The target is the phosphomannose isomerase type II C-terminal cupin domain from the Parcubacteria group.

Target sequence: MEALEVRELPWGREEVLIKTDTVAVKLITVKPGQRNSLQRHARRAESWTILSDAGGTVHIDEAEMPAKEGAMFSVPVGALHRFTAPPDAEMKILEVWSGECDQNDIERLEDDYGRV

Starting nanobody, numbered sequentially along the chain: QVQLVESGGGSVQAGGSLRLSCAASGNISNFQLMGWFRQGPGKEREGVASILRLISHPYYTDSVKGRFTISQDNAKNTIYLQMNSLKPEDTAMYFCAGIPSGNWDFDDPESYDYWGRGTQVTVSS

Here is the predicted structure of the unmutated complex.
């Protein structure tokens, strides 16, 4: 499946595979030792399925969990969330959005790159 | 209302190959993850391989990496397990399983809601 759009980010990249008003599907690559912003969304939920086998962590509200290969995590609407790659390897995630798929629906609470 | 039906089991000598099929009686797109488990005599059921349906991404347990390949054919509502370089320790009842939704670990049988009745694979020395 070829990407419709590729976004390069300080912590990695996003490859958009599907985008409608109500569903988005993205392949996420996180650079070694990097993490996305701590964030939440008002009008969408997300799911994360771990594609890589190198570890890392997933943070959803108060829970911090190992990013085990082949595990799927649900991120409810409004939940604070972040994923962190292990220090020596990339992390790859299939991210699926459900609800109102609006790129501007984001609140960043912490960001290693100053984008808050 | 969805039924999973395995086929392709049988007997083969060590080093041989078999291909298992699992057909779904409903719409296979209802499953986010489908996979194979196996249970040998006196052993617990263990994961073998699973496929993330949306992007055809495979997962394998270490014992089968490099020897088994999971695949799918959405037009036939079917997943497959190609088993090469078979060993006597691969002898087991093989079960197809599926997860329609929810959180999961791909190799944890408690994550799977739907199960086939199994097909026997026997590998002789």
């Amino acid at each position: 499946m070829e990407a419709l759009e590729v976004r390069e980010l300080p912590w990695g990249r996003e490859e958009v595979l599907i985008k409608t008003d109500t569903v988005a599907v993205k392949l996420i690559t996180v650079k070694p030792g990097q993490r996305n912003s701590l964030q939440r969304h008002a009008r969408r939920a997300e799911s994360w399925t771990i594609l890589s086998d190198a570890g890392g962590t997933v943070h959803i509200d108060e829970a911090e969990m190992p990013a085990k290969e082949g595990a799927m995590f649900s991120v409810p609407v409004g939940a604070l969330h972040r994923f962190t790659a292990p220090p020596d390897a990339e992390m790859k995630i299939l991210e699926v959005w459900s609800g109102e798929c609006d790129q501007n629906d984001i609140e960043r609470l912490e960001d290693d790159y100053g984008r808050v | 209302q969805v039924q999973l039906v395995e086929s392709g089991g049988g007997s083969v000598q060590a080093g041989g190959s078999l291909r298992l099929s699992c057909a779904a009686s409903g719409n296979i797109s209802n499953f986010q993850l489908m996979g194979w488990f196996r249970q040998g005599p006196g052993k617990e059921r263990e994961g073998v391989a699973s496929i993330l349906r949306l992007i055809s991404h495979p997962y394998y347990t270490d014992s089968v990496k490099g020897r088994f390949t999971i695949s799918q054919d959405n037009a036939k509502n079917t997943i497959y397990l190609q088993m090469n370089s078979l060993k006597p320790e691969d002898t087991a009842m093989y079960f197809c399983a599926g997860i329609p939704s929810g959180n999961w670990d791909f190799d944890d049988p408690e994550s799977y809601d739907y199960w086939g009745r199994g097909t026997q694979v026997t590998v002789s020395s």

All structures and effects on binding here are a model's predictions, presumably reasonable but not measured.

Q: What does H57I do in the binder's CDR2?

A: It ranks far worse than the starting design. His57 rests against target Leu51 and hydrogen-bonds to its backbone, whereas the variant has no reliable placement. Isoleucine's side chain cannot make that bond, which may explain the loss.

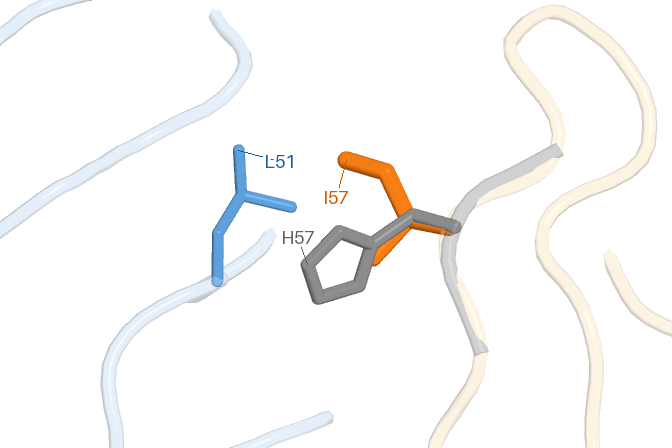
H57I overlaid on the earlier pose near target Leu51, with the old side chain gray, the new one orange and the target blue. Throughout, dashed lines are the polar contacts of just the one model drawn; the text goes by what most predictions agree on, which may be fewer bonds.

Q: What about adding a side chain in CDR3, with G102I?

A: The result is a poorer predicted binder than the start. Gly102 only grazes target Met72, while isoleucine packs against it. The added contact does not explain the decline.

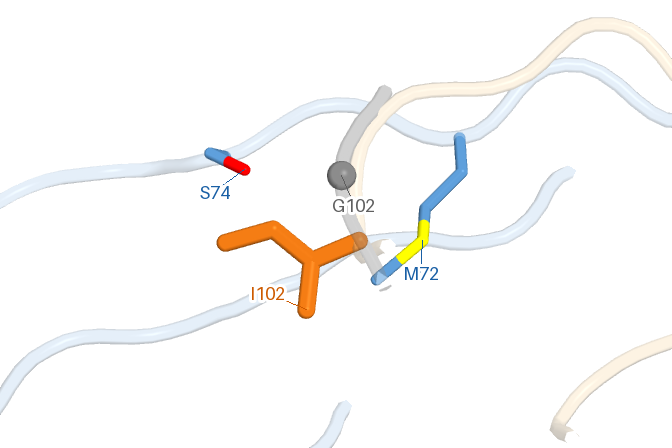
G102I beside target Met72 and Ser74.

Q: How does I55M, one hydrophobic residue for another in CDR2, compare?

A: It ranks far worse than the start. Ile55 nestles against target Leu51 and Leu94, and with methionine the docking becomes uncertain. These leucines may suit a compact, branched partner better than a long, flexible one.

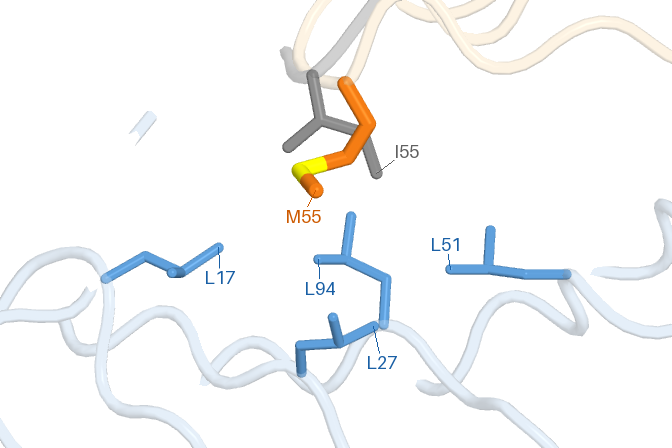
I55M among target Leu17, Leu27, Leu51 and Leu94.

Q: What happens with L54K/I55L/N103R, spanning CDR2 and CDR3?

A: Predicted binding is much poorer than at the start, and no dependable complex emerges. Originally, Leu54 meets target Val25, Ile55 meets target Leu51 and Leu94, and Asn103 hydrogen-bonds to target Ser74. Placing charged lysine against a nonpolar patch could be costly, but this trial cannot separate the changes.

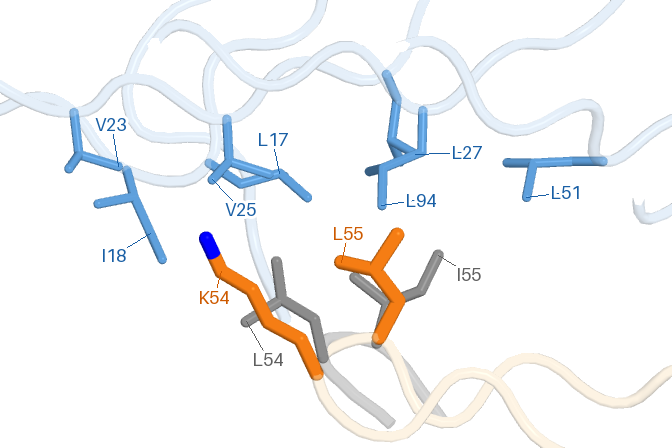
I55L and L54K overlaid on the earlier pose, with target residues including Val25, Leu51 and Leu94.

Q: And H57M/N103V/F106H, in the same loops?

A: This too ranks far worse than the start, with no clear binding position. The changes remove the side chains that hydrogen-bond to target Leu51 and Ser74, and put a smaller, polar ring where Phe106 covers target Glu69 and Gly70. Any of them could contribute.

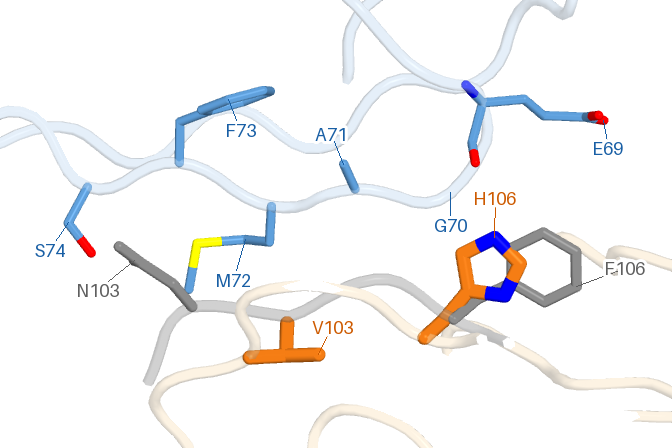
F106H and N103V overlaid on the earlier pose, along target Glu69 through Ser74.

Q: Where does L52S, a small polar replacement in CDR2, leave the design?

A: It becomes a much poorer predicted binder. Leu52 lies against target Thr49 and Leu94, while the serine variant cannot be placed with confidence. Serine probably offers too little nonpolar surface to cover this patch.

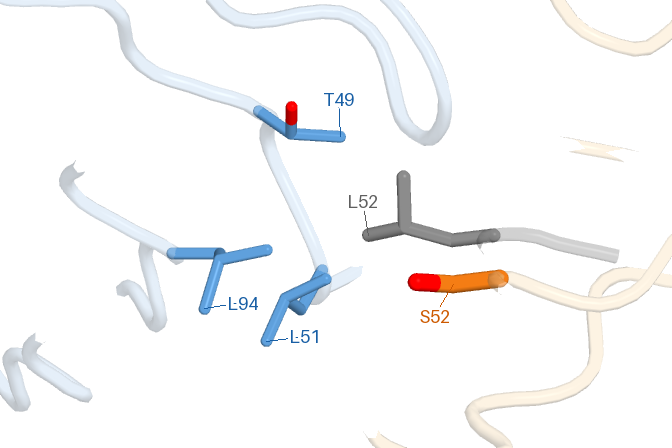
L52S near target Thr49, Leu51 and Leu94.

Q: What does a larger ring in CDR2, Y59W, bring?

A: The variant ranks far worse than the start. Tyr59 hydrogen-bonds to the backbone of target Ile50 and packs against target Leu51, Glu69 and Gly70. With tryptophan no trustworthy arrangement appears, suggesting that tyrosine's shape and hydroxyl position matter.

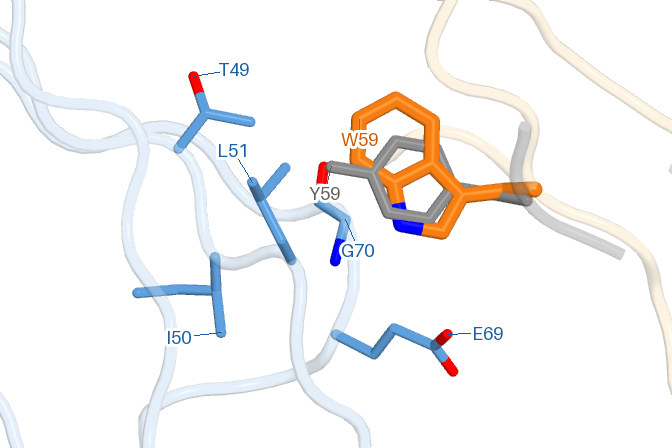
Y59W with target Thr49, Ile50, Leu51, Glu69 and Gly70.

Q: Suppose CDR2 gains an aromatic ring through I55F. What follows?

A: A far poorer predicted binder than the start. The fit of Ile55 against target Leu51 and Leu94 gives way to an uncertain pose. Taken with methionine, this suggests that the site selects for shape as well as hydrophobicity.

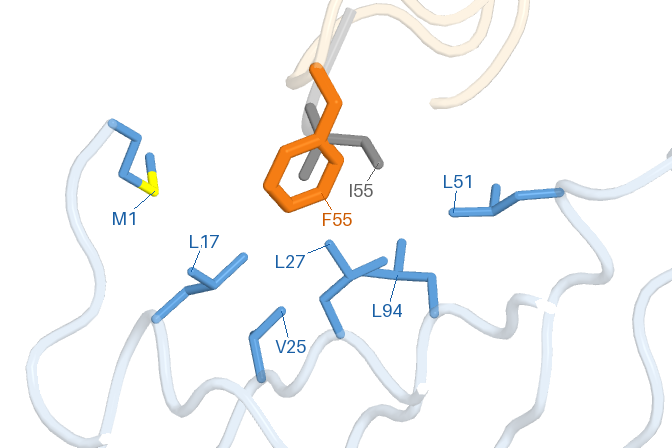
I55F amid target residues including Val25, Leu51 and Leu94.

Q: How does a positive charge in CDR2, Y59K, fare?

A: It ranks far worse than the start, and the model finds no convincing placement. Lysine could in principle pair with target Glu69, but it lacks tyrosine's flat ring and the hydroxyl that reaches the backbone of target Ile50. Charge appears to be no substitute.

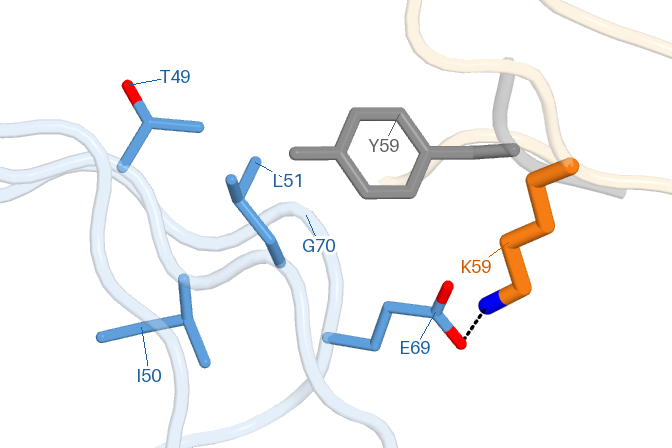
Y59K with target Thr49, Ile50, Leu51, Glu69 and Gly70.

Q: What comes of a smaller ring in CDR3, W104F?

A: It ranks better and becomes the running best. Trp104 packs against target Thr49, Ala71 and Met72 and hydrogen-bonds to the backbone of target Gly70. Phenylalanine gives up that bond and the Ala71 packing, but settles against Gly70 and keeps the rest, including a main-chain bond with Met72. The smaller ring may fit well enough to outweigh the lost bond.

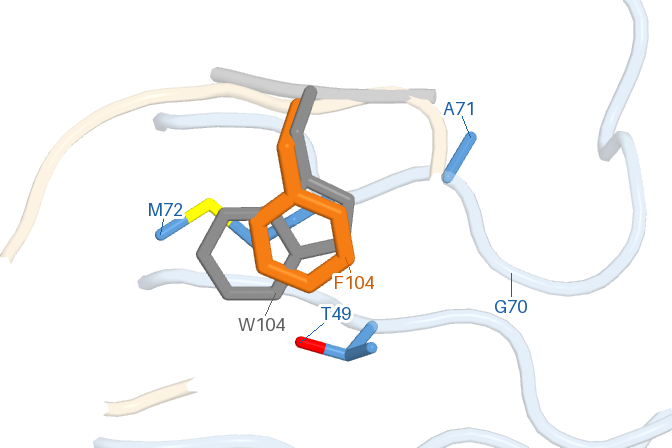
W104F against target Thr49, Gly70, Ala71 and Met72.

Q: With W104F carried forward, what does F106L do nearby in CDR3?

A: Predicted binding is far poorer than for the running best. Phe106 covers target Glu69 and Gly70 and forms a main-chain hydrogen bond with the latter. Leucine retains only the Gly70 packing, and binder Phe104 loses its own packing there. The ring may help seat this whole stretch of loop.

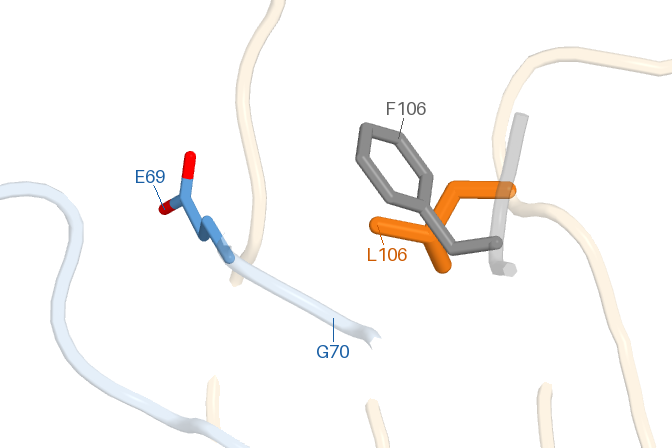
F106L beside target Glu69 and Gly70.

Q: How does L52I/Y59M/D105N, across both loops, turn out?

A: It ranks far worse than the running best. Ile52 only skims target Thr49, where leucine packs. Met59 keeps just the target Gly70 contact, losing the bond to target Ile50, and binder His57 loses its bond to target Leu51. Binder position 105 stays peripheral, so a loosened CDR2 seems the likelier cause, though no change is isolated.

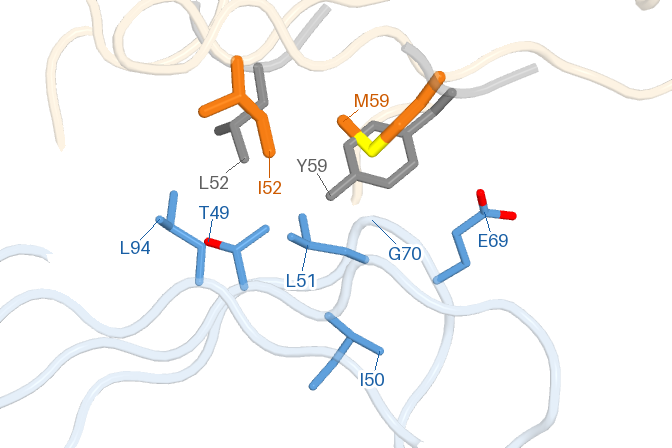
Y59M and L52I with target residues including Thr49, Ile50, Leu51 and Gly70.

Q: What is the effect of F104W/D105I/F106W, all in CDR3?

A: This is a poorer predicted binder than the running best. Trp104 again bonds to target Gly70 instead of packing there, Trp106 lacks the packing against target Glu69, and binder Tyr59 no longer rests on target Leu51. Ile105, like aspartate, makes only glancing contact. The bulkier rings may fit less comfortably together.

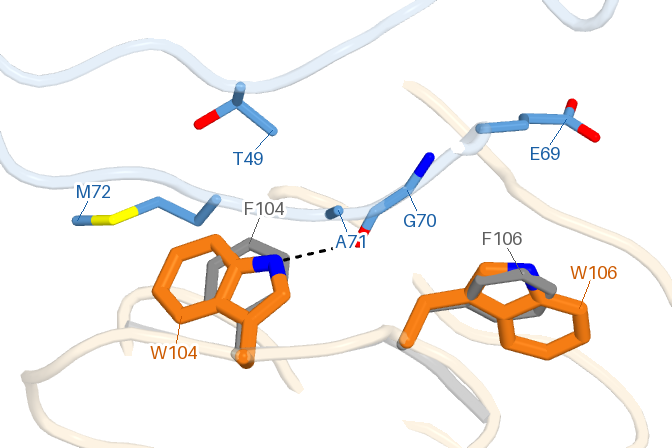
F104W and F106W near target Thr49 and Glu69 through Met72.

Q: And R53L/N103P/D105I, spread over CDR2 and CDR3?

A: It ranks better, and these changes join W104F in the running best. Binder position 53 has no lasting contact before or after. Pro103 gives up asparagine's hydrogen bond to target Ser74, merely brushing it and Met72, while position 105 still skims target Lys68, Gly70 and Ala71. The contacts do not explain the gain. Proline might stiffen the loop, but no single change can take the credit.

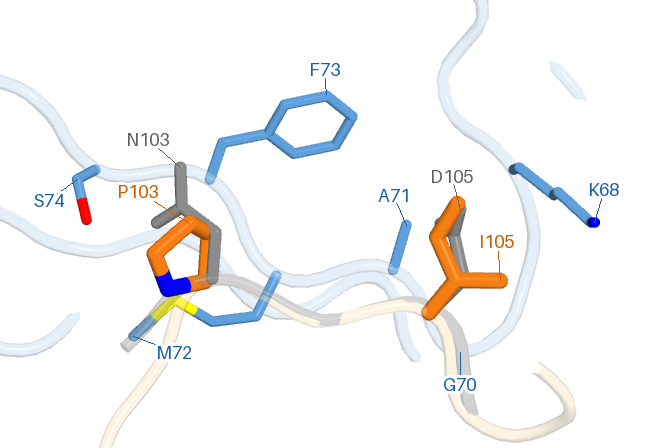
N103P and D105I along target Lys68 and Gly70 through Ser74.

Q: On this new background, what does L52G/Y59W/F104Y do?

A: It ranks worse than the running best. Gly52 loses leucine's contact with target Thr49, and Tyr104 loses the packing against target Gly70. Trp59 keeps tyrosine's contacts here and even reaches Thr49, yet binder Ile55 stops packing against target Leu51 and binder His57 loses its bond to it. The combined changes may displace these CDR2 neighbours.

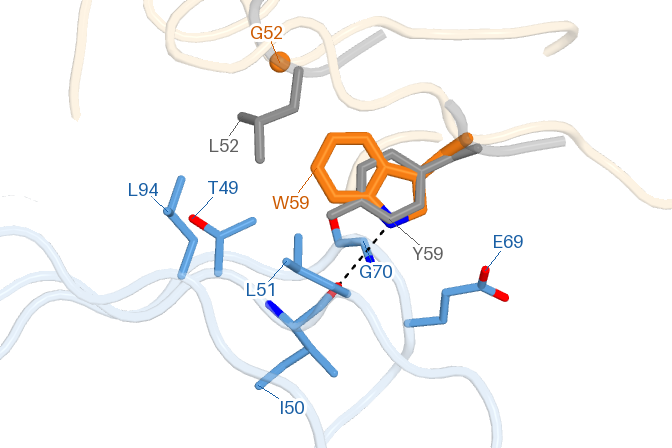
Y59W and L52G with target residues including Thr49, Ile50, Leu51 and Leu94.

Q: Where does H57Y/I105Q/F106Y, again in both loops, land?

A: It ranks about level with the running best and is not carried forward. Tyr57 reproduces histidine's packing and hydrogen bond at target Leu51. Gln105 goes beyond isoleucine's light touch, bonding to the backbone of target Glu69 and leaning on target Ala71. Tyr106 keeps the target Gly70 contacts and adds Glu69, while binder Phe104 loses its Gly70 packing. The added contacts bring no clear net gain.

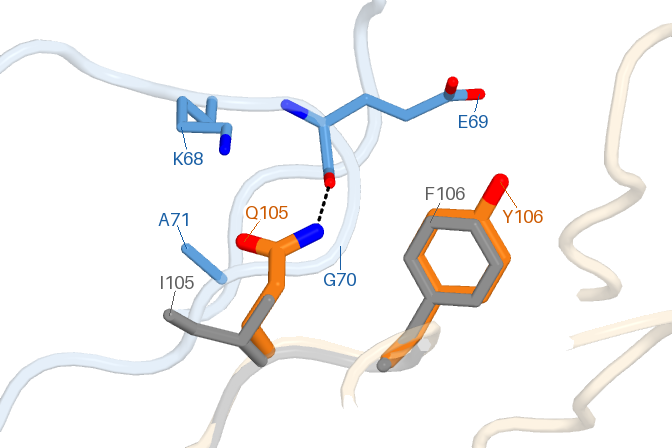
I105Q and F106Y beside target Lys68 through Ala71.

The best design overall carries R53L/N103P/W104F/D105I, ranks far better than the start and has a confidently predicted interface.

Its sequence: QVQLVESGGGSVQAGGSLRLSCAASGNISNFQLMGWFRQGPGKEREGVASILLLISHPYYTDSVKGRFTISQDNAKNTIYLQMNSLKPEDTAMYFCAGIPSGPFIFDDPESYDYWGRGTQVTVSS

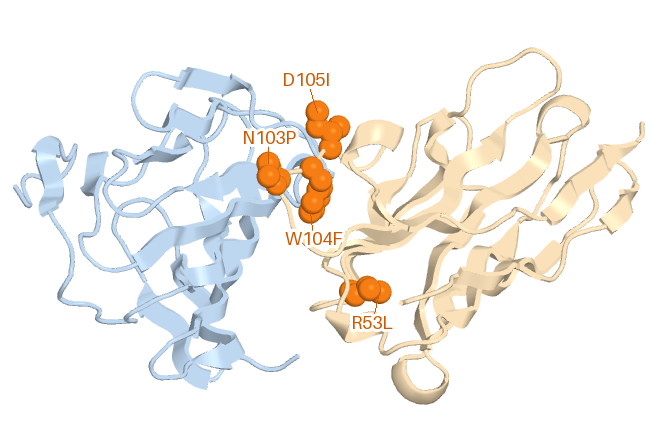
The whole final complex, with the target pale blue, the binder pale orange and side chains that differ from the start as orange spheres.

For this target, the predictions favor a CDR2 with aliphatic side chains at Leu52, Leu54 and Ile55, covering target Thr49, Val25, Leu51 and Leu94. Beside them, they favor rings that hydrogen-bond to the target backbone: Tyr59 to target Ile50, and His57, or possibly tyrosine, to target Leu51. In CDR3, Phe104 and Phe106 combine ring packing with main-chain bonds to target Met72 and Gly70 respectively. Phenylalanine is preferred to tryptophan at 104, and tyrosine appears tolerable at 106.

Binder positions 53, 103 and 105 offer room for change, with leucine, proline and isoleucine favored as a set. The predictions argue against serine at 52, methionine or phenylalanine at 55, isoleucine at 57, tryptophan or lysine at 59, isoleucine at 102 and leucine at 106.